Mutating a minibinder against Oceanobacillus MutT

Our target is the DNA mismatch repair protein MutT from Oceanobacillus.

Here is the target sequence: MNAYPLFIINVEAAIYNRGKWLIIKRSEQEAHAGGLLFLVGGKVEHSEIEIDIIENALKREVMEEVGIVINNPVYIYSNYFTFDADKHVVNIVFACLYQEENGRPIINSKEEIDKIKWMSSEEINQNSNAPIYLKESIQRCENRMFHI

And here is the starting minibinder: NVEVEMFGENWYLYDIDLPDGSKLRVIAQINEEEKTVLVAQVLKDPSGKVTEVDYKIPLEEYEKIFEGLDAEKILEIFKEKQ

Backbone model:
Amino acid sequence: MNAYPLFIINVEAAIYNRGKWLIIKRSEQEAHAGGLLFLVGGKVEHSEIEIDIIENALKREVMEEVGIVINNPVYIYSNYFTFDADKHVVNIVFACLYQEENGRPIINSKEEIDKIKWMSSEEINQNSNAPIYLKESIQRCENRMFHI
Amino acid sequence: NVEVEMFGENWYLYDIDLPDGSKLRVIAQINEEEKTVLVAQVLKDPSGKVTEVDYKIPLEEYEKIFEGLDAEKILEIFKEKQ
């Protein structure tokens, strides 16, 4: 019999404002992937034993990293990847609309984040520091929400 | 014509075909606790040029205009908020 696989659950927020998406640049001091562009997000932790655990983990990560409140994130899509030592990750991407009353984005973790940027999908697609999976996530958001 | 889709819980998408051949899309995010709606609108004119506006309105106003599916009023708001 095969053992059941174990997954890390990662959540990401694509936050939209006036044609642009909130993007973070990973600190160049990070051991891995320094300088790459990411969506804000992180892992669902065992300490999050609550109803709506995915949404609450997403709201916690956004507040911890960039200091803003998000409301009613909507699921866009999920993907899967593996990394170091057979770690299996399910990544779940949500979208939400930004308004200034929920806070202005700030860097709350200087060890992890070098810059915060508002970028259009075109700017992201043309950026050499934007990984393919970031470009795909933004394209999925654009296709579902704004492509007409 | 105005078509509507429930995009997610408290999220609505409206697709509006305008007489001049333009297409208008509305994404609405409802906040039931605050009684407000965040709106992102995109207009694609017949030449393919895209214009975008974002705004926030009271839930009651949203219900009268967007749930009423009144394309003319929805376009009027887009023009006003530019």

Every structure and binding outcome that follows is a computer model's prediction, not a measurement.

Design 1. Introduce R25->E and K44->Y into the binder, and what you get is a large decline in predicted binding. In the starting design, our first parent, R25 on strand 3 hydrogen-bonds to the backbone of target H147, and K44 on strand 4 to that of target I148. Both also lie against I148. The mutant cannot be placed reliably on the target. Trading two long, positive side chains for an acid and an aromatic ring may loosen the hold on the target's tail, but we cannot separate the two effects.

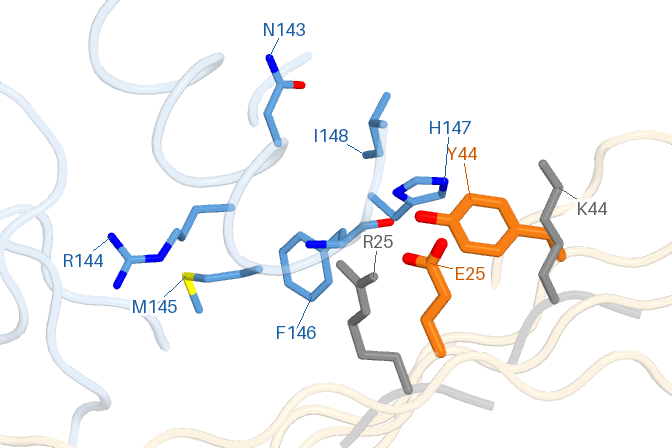
R25->E and K44->Y beside target residues N143 to I148, with old side chains in gray, new ones in orange and the target in blue. Dashes in these pictures mark polar contacts in a single prediction; a bond that most other predictions lack is treated as absent in the text.

Design 2. Consider R25->N on its own. Relative to the parent, the predicted affinity for the target is lowered. Asparagine can still donate a hydrogen bond, but it is uncharged and much shorter than arginine. No dependable structure emerges, so we can only infer that it struggles to do both of arginine's jobs, reaching the target's backbone and leaning on target I148.

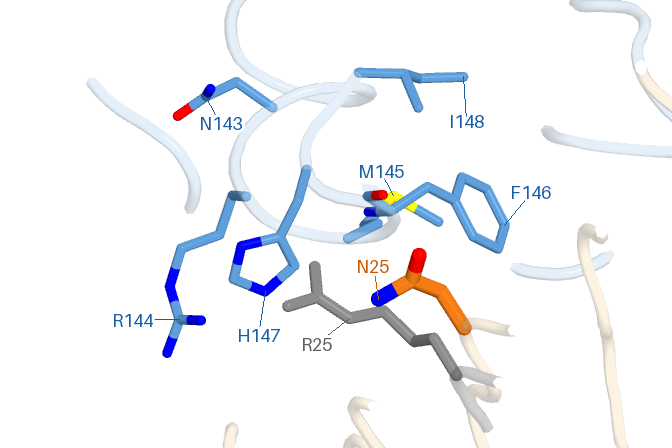
R25->N near the target's R144, H147 and I148.

Design 3. Relative to the parent, L38->K seems to strongly disfavor complex formation in the model. The binder's L38, on strand 4, rests against target L97 and Q99, and with lysine there the binding arrangement becomes uncertain. Leucine against leucine is a natural hydrophobic match, and a charged group would probably have to give up water to take its place.

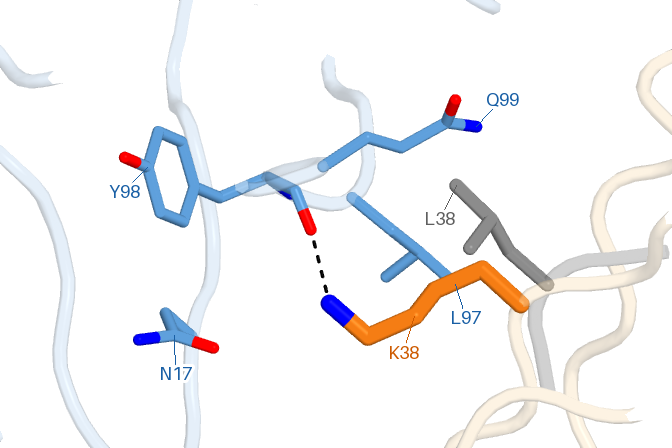
L38->K with target residues L97, Y98 and Q99.

Design 4. Introduce I27->W and you get a steep drop in predicted binding. From strand 3 of the binder, I27 meets the target's M145 and F146. Tryptophan is hydrophobic too, yet the model finds no convincing way to seat this design. The likely problem is size, since a rigid double ring needs far more room than isoleucine.

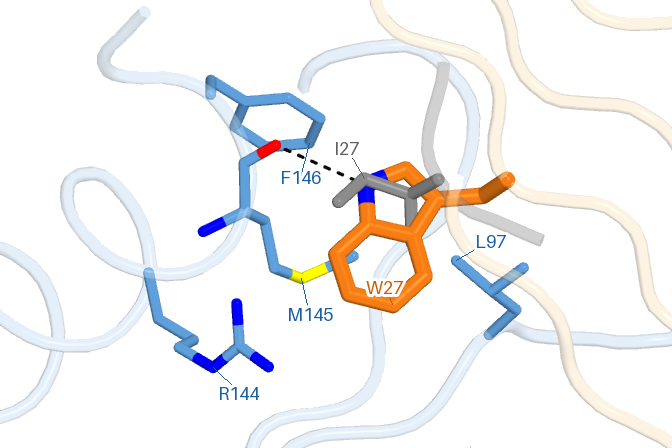
I27->W with the target's L97, M145 and F146.

Design 5. Now consider V42->M. Compared with the parent, the expected affinity is much lower. The binder's V42 sits on strand 4, touching target F146 and I148, and we have no trustworthy picture of where methionine goes. It keeps the nonpolar character but replaces a compact, beta-branched side chain with a long, flexible one. Beta-branched residues suit strands, so shape may matter here as much as hydrophobicity.

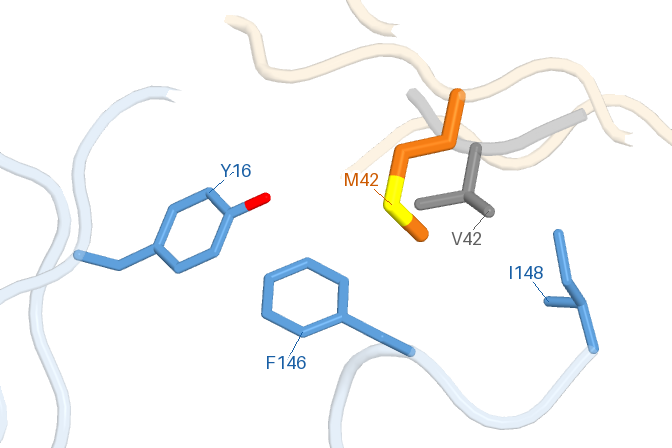
V42->M beside target Y16, F146 and I148.

Design 6. Against the parent, the pair V42->Y and K56->N is predicted to strongly disfavor the complex. In the parent, V42 contacts target F146 and I148, while K56 on strand 5 only grazes target Q99 and E101. The mutant's contacts are unresolved. A bulky tyrosine could crowd the nonpolar contact, and asparagine removes a positive charge near a target glutamate. Either or both could be responsible.

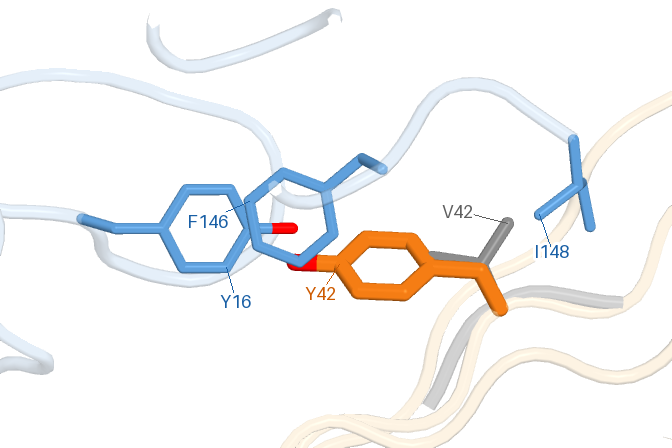
V42->Y, laid onto the parent's pose, with target Y16, F146 and I148.

Design 7. Make the mutation E34->R, and the result is a decline in computed binding. E34 lies in a binder loop and just brushes target Q99, and the arginine version has no well-defined position on the target. This is a charge reversal at the rim of the interface, but so faint a contact does not explain the loss.

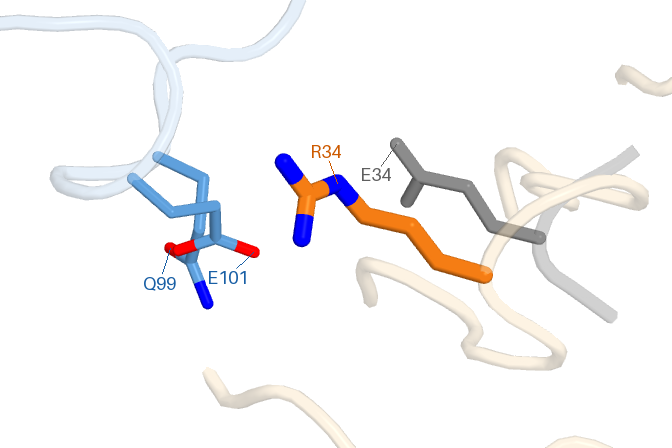
E34->R near target Q99 and E101.

Design 8. Take R25->V. Relative to the parent, the modelled affinity falls a long way. Valine suits a strand, but its side chain cannot hydrogen-bond to the target's backbone as the binder's arginine does, and it has less reach toward target I148. The complex is too uncertain to inspect. Together with the asparagine result, this suggests that the position needs length as well as a hydrogen-bond donor.

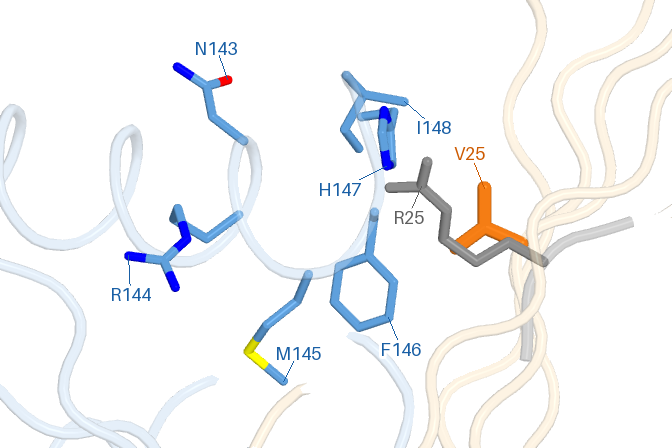
R25->V alongside the target stretch from N143 to I148.

Design 9. Relative to the parent, E5->Q with Q29->Y appears to make complex formation far less favorable in the prediction. The binder's E5, on strand 1, forms a salt bridge with target R144. Its Q29, on strand 3, hydrogen-bonds to the backbone of target N71 and L97 and lies against L97. The mutant yields no reliable complex. Glutamine at 5 lacks the charge for a salt bridge, and tyrosine at 29 is unlikely to reproduce the amide's bonds, though we cannot say which matters more.

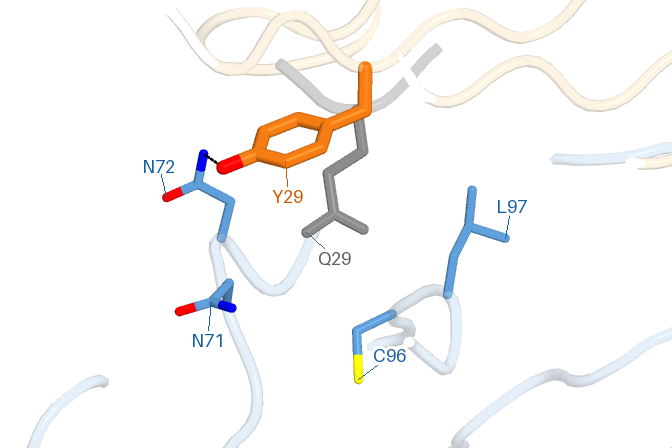
Q29->Y among target residues N71, N72, C96 and L97.

Design 10. Put in A40->M and what you get is a large loss of predicted binding. The binder's A40, on strand 4, is surrounded by target Y16, L97 and F146. Those neighbors should welcome a nonpolar group, but the model cannot settle on a placement for this design. Methionine is probably too long for the space.

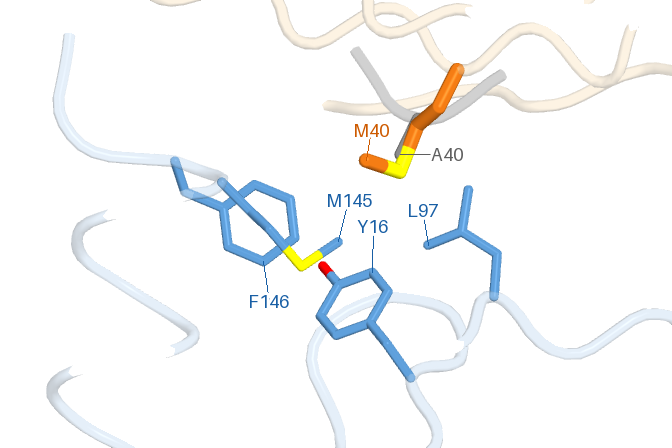
A40->M with target Y16, L97, M145 and F146.

Design 11. Consider W11->E. The predicted affinity ends up far below the parent's. From strand 2, the binder's W11 spreads across target V74, A95, C96, L97 and M145, and hydrogen-bonds to the backbone of target N72. We have no credible structure for the mutant, but glutamate would presumably leave much of that nonpolar surface uncovered while bringing a charge into it.

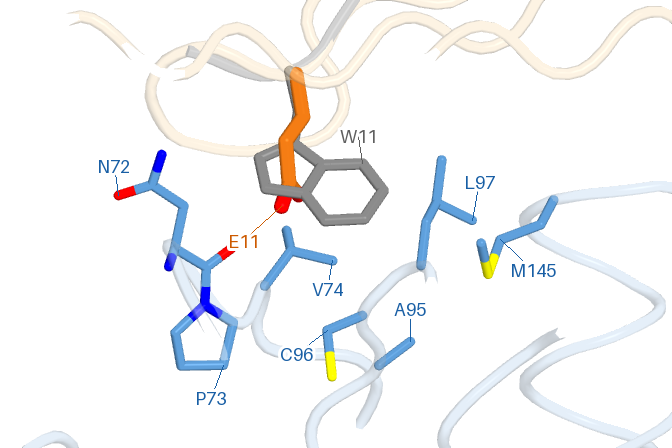
W11->E, superimposed on the parent's pose, with target residues including N72, V74, L97 and M145.

Design 12. Compared with the parent, G8->M seems to weigh heavily against the modelled complex. G8, on the binder's first strand, makes only a glancing contact with target V74, and the mutant's placement is unclear, so the contacts offer little explanation. Perhaps the backbone needs glycine's conformational freedom, or there is no room for a long side chain. The starting design remains the parent.

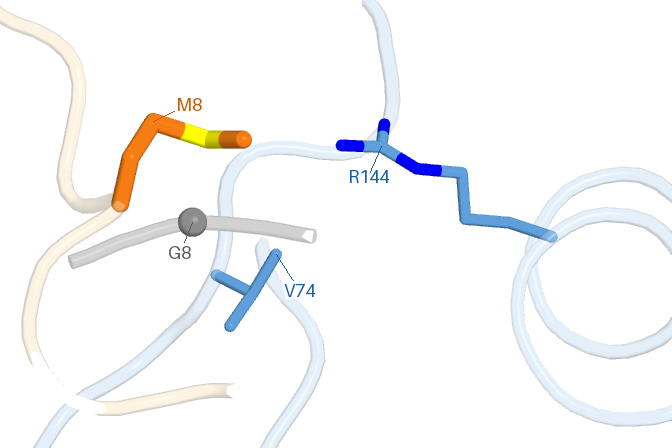
G8->M near target V74 and R144.

Design 13. Introduce I27->V and V42->I together, and what you get is an improvement in predicted binding. Both binder positions keep their partners: 27 meets target M145 and F146, and 42 meets target F146 and I148. One side chain loses a carbon and the other gains one, both staying beta-branched, which may give a better fit around F146. Neither can take the credit alone. Nearby, binder K23 now touches target I148, and binder K44 loses its hydrogen bond to that residue's backbone. Binder R25 gives up the backbone of target H147 and bonds to that of R144, which also brings two positive charges close together. We carry both mutations forward as the new parent.

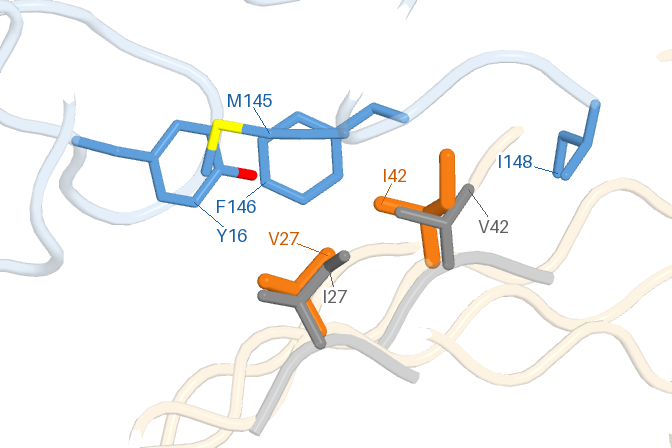
I27->V and V42->I with target Y16, M145, F146 and I148.

Design 14. Consider I30->T with K56->H. Relative to the new parent, the computed affinity is sharply lowered. In that parent, I30 on strand 3 hydrogen-bonds through its backbone to target N72, and K56 hydrogen-bonds to target Q99. The mutant's contacts cannot be read with confidence. Threonine keeps the backbone groups, so its effect could be indirect, while the shorter histidine may fall short of Q99. This pair does not tell us which is at fault.

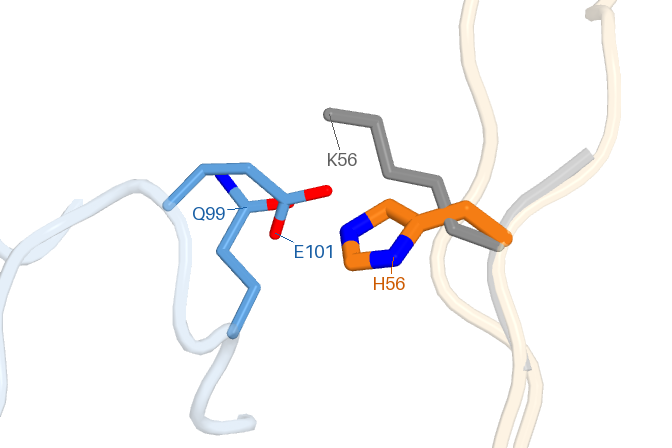
K56->H, placed in the parent's pose, beside target Q99 and E101.

Design 15. Relative to the parent, F7->K plus D54->I is predicted to disfavor complex formation by a wide margin. The binder's F7, on strand 1, covers target V74, I76, R144 and M145. Its D54, on strand 5, lies against target R18 and hydrogen-bonds to its backbone. No clear binding mode survives. Lysine would replace an aromatic surface with a positive charge near R144, and isoleucine has no side-chain hydrogen bond to offer, so both are plausible causes.

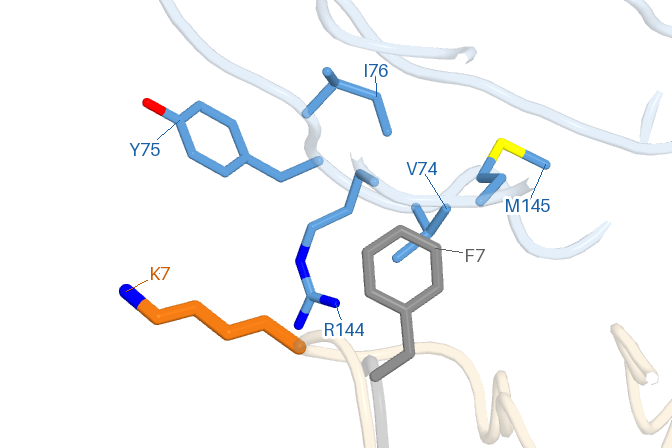
F7->K, overlaid on the parent's pose, with target V74, I76, R144 and M145.

Design 16. Bring in E9->N and R25->P, and predicted binding declines steeply. The binder's E9, in a loop, has only marginal contact with target N72. Its R25 hydrogen-bonds to the backbone of target R144 and M145 and rests on I148. Proline cannot supply those bonds and tends to disrupt strands. That fits the earlier losses at position 25, but with a second mutation present and no firm structure, it stays an inference.

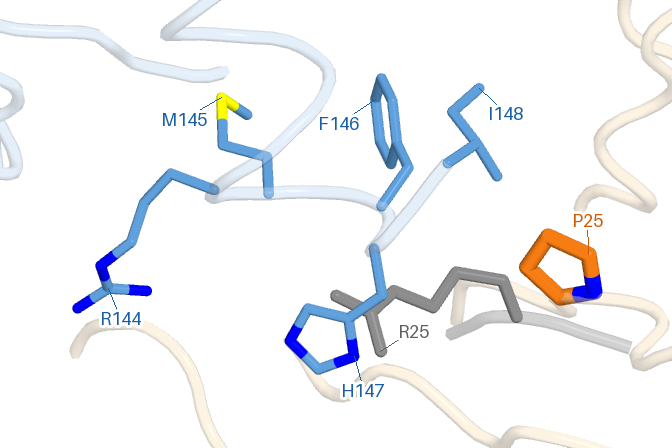
R25->P next to target residues R144 to I148.

Design 17. Take W11->L. Next to the parent, the expected affinity is greatly reduced. The parent's tryptophan contacts target V74, C96, L97 and M145 and bonds to the backbone of N72, whereas the leucine design cannot be positioned with any certainty. Since both glutamate and leucine fare badly, being nonpolar is apparently not enough. The site seems to need the broad ring, its NH donor, or both.

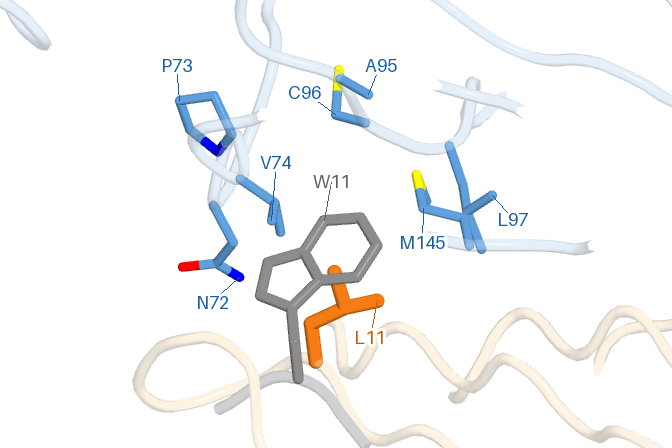
W11->L with target N72, V74, C96, L97 and M145.

Design 18. Relative to the parent, A40->V seems to favor complex formation in the model. Binder V40 meets the same target residues as alanine did: Y16, L97 and F146. Its two extra methyl groups probably fill that space more snugly, without methionine's length. Elsewhere, binder E52 on strand 5 settles against target Y16 and recovers the hydrogen bond to it seen in the starting design, while binder K23 loses contact with target I148. We keep this mutation.

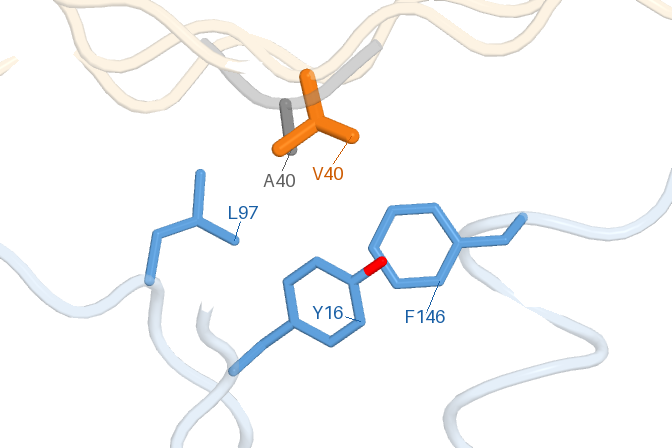
A40->V among target Y16, L97 and F146.

The best design overall is therefore design 18, which carries I27->V, A40->V and V42->I. It is predicted to bind far better than the starting design, and its interface is modelled with confidence.

Here is its sequence: NVEVEMFGENWYLYDIDLPDGSKLRVVAQINEEEKTVLVVQILKDPSGKVTEVDYKIPLEEYEKIFEGLDAEKILEIFKEKQ

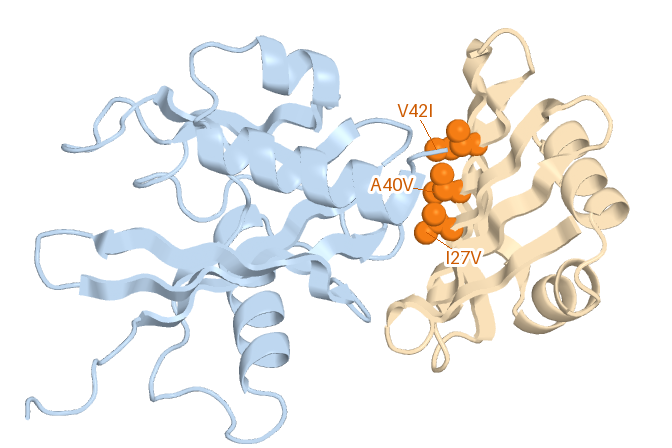
The whole final complex, with the target in pale blue, the binder in pale orange and the side chains that differ from the start as orange spheres.

So what does this target want from a binder? The predictions favor strands that present a closely fitted nonpolar face. Large aromatics belong at binder positions 7 and 11, over target V74 and M145, with W11 also reaching L97 and the backbone of N72. Around target F146, compact beta-branched residues do best: valine at 40, and valine at 27 paired with isoleucine at 42. Leucine at 38 extends this face across target L97.

Around that center, the favored design has polar side chains that reach their partners. Binder R25 and Q29 bond to the target's backbone, E5 pairs with target R144, E52 bonds to target Y16, and K56 engages target Q99 and E101. Of these, only R25 is mutated on its own, so the case for arginine there is the firmest.

The predictions argue against putting charges into the nonpolar face, shrinking W11, shortening R25, or placing long or bulky side chains at 27, 40 and 42. They also favor keeping the binder's G8 and E34, despite their faint contacts. The predicted gains come from small adjustments in size that preserve the chemistry of the contact.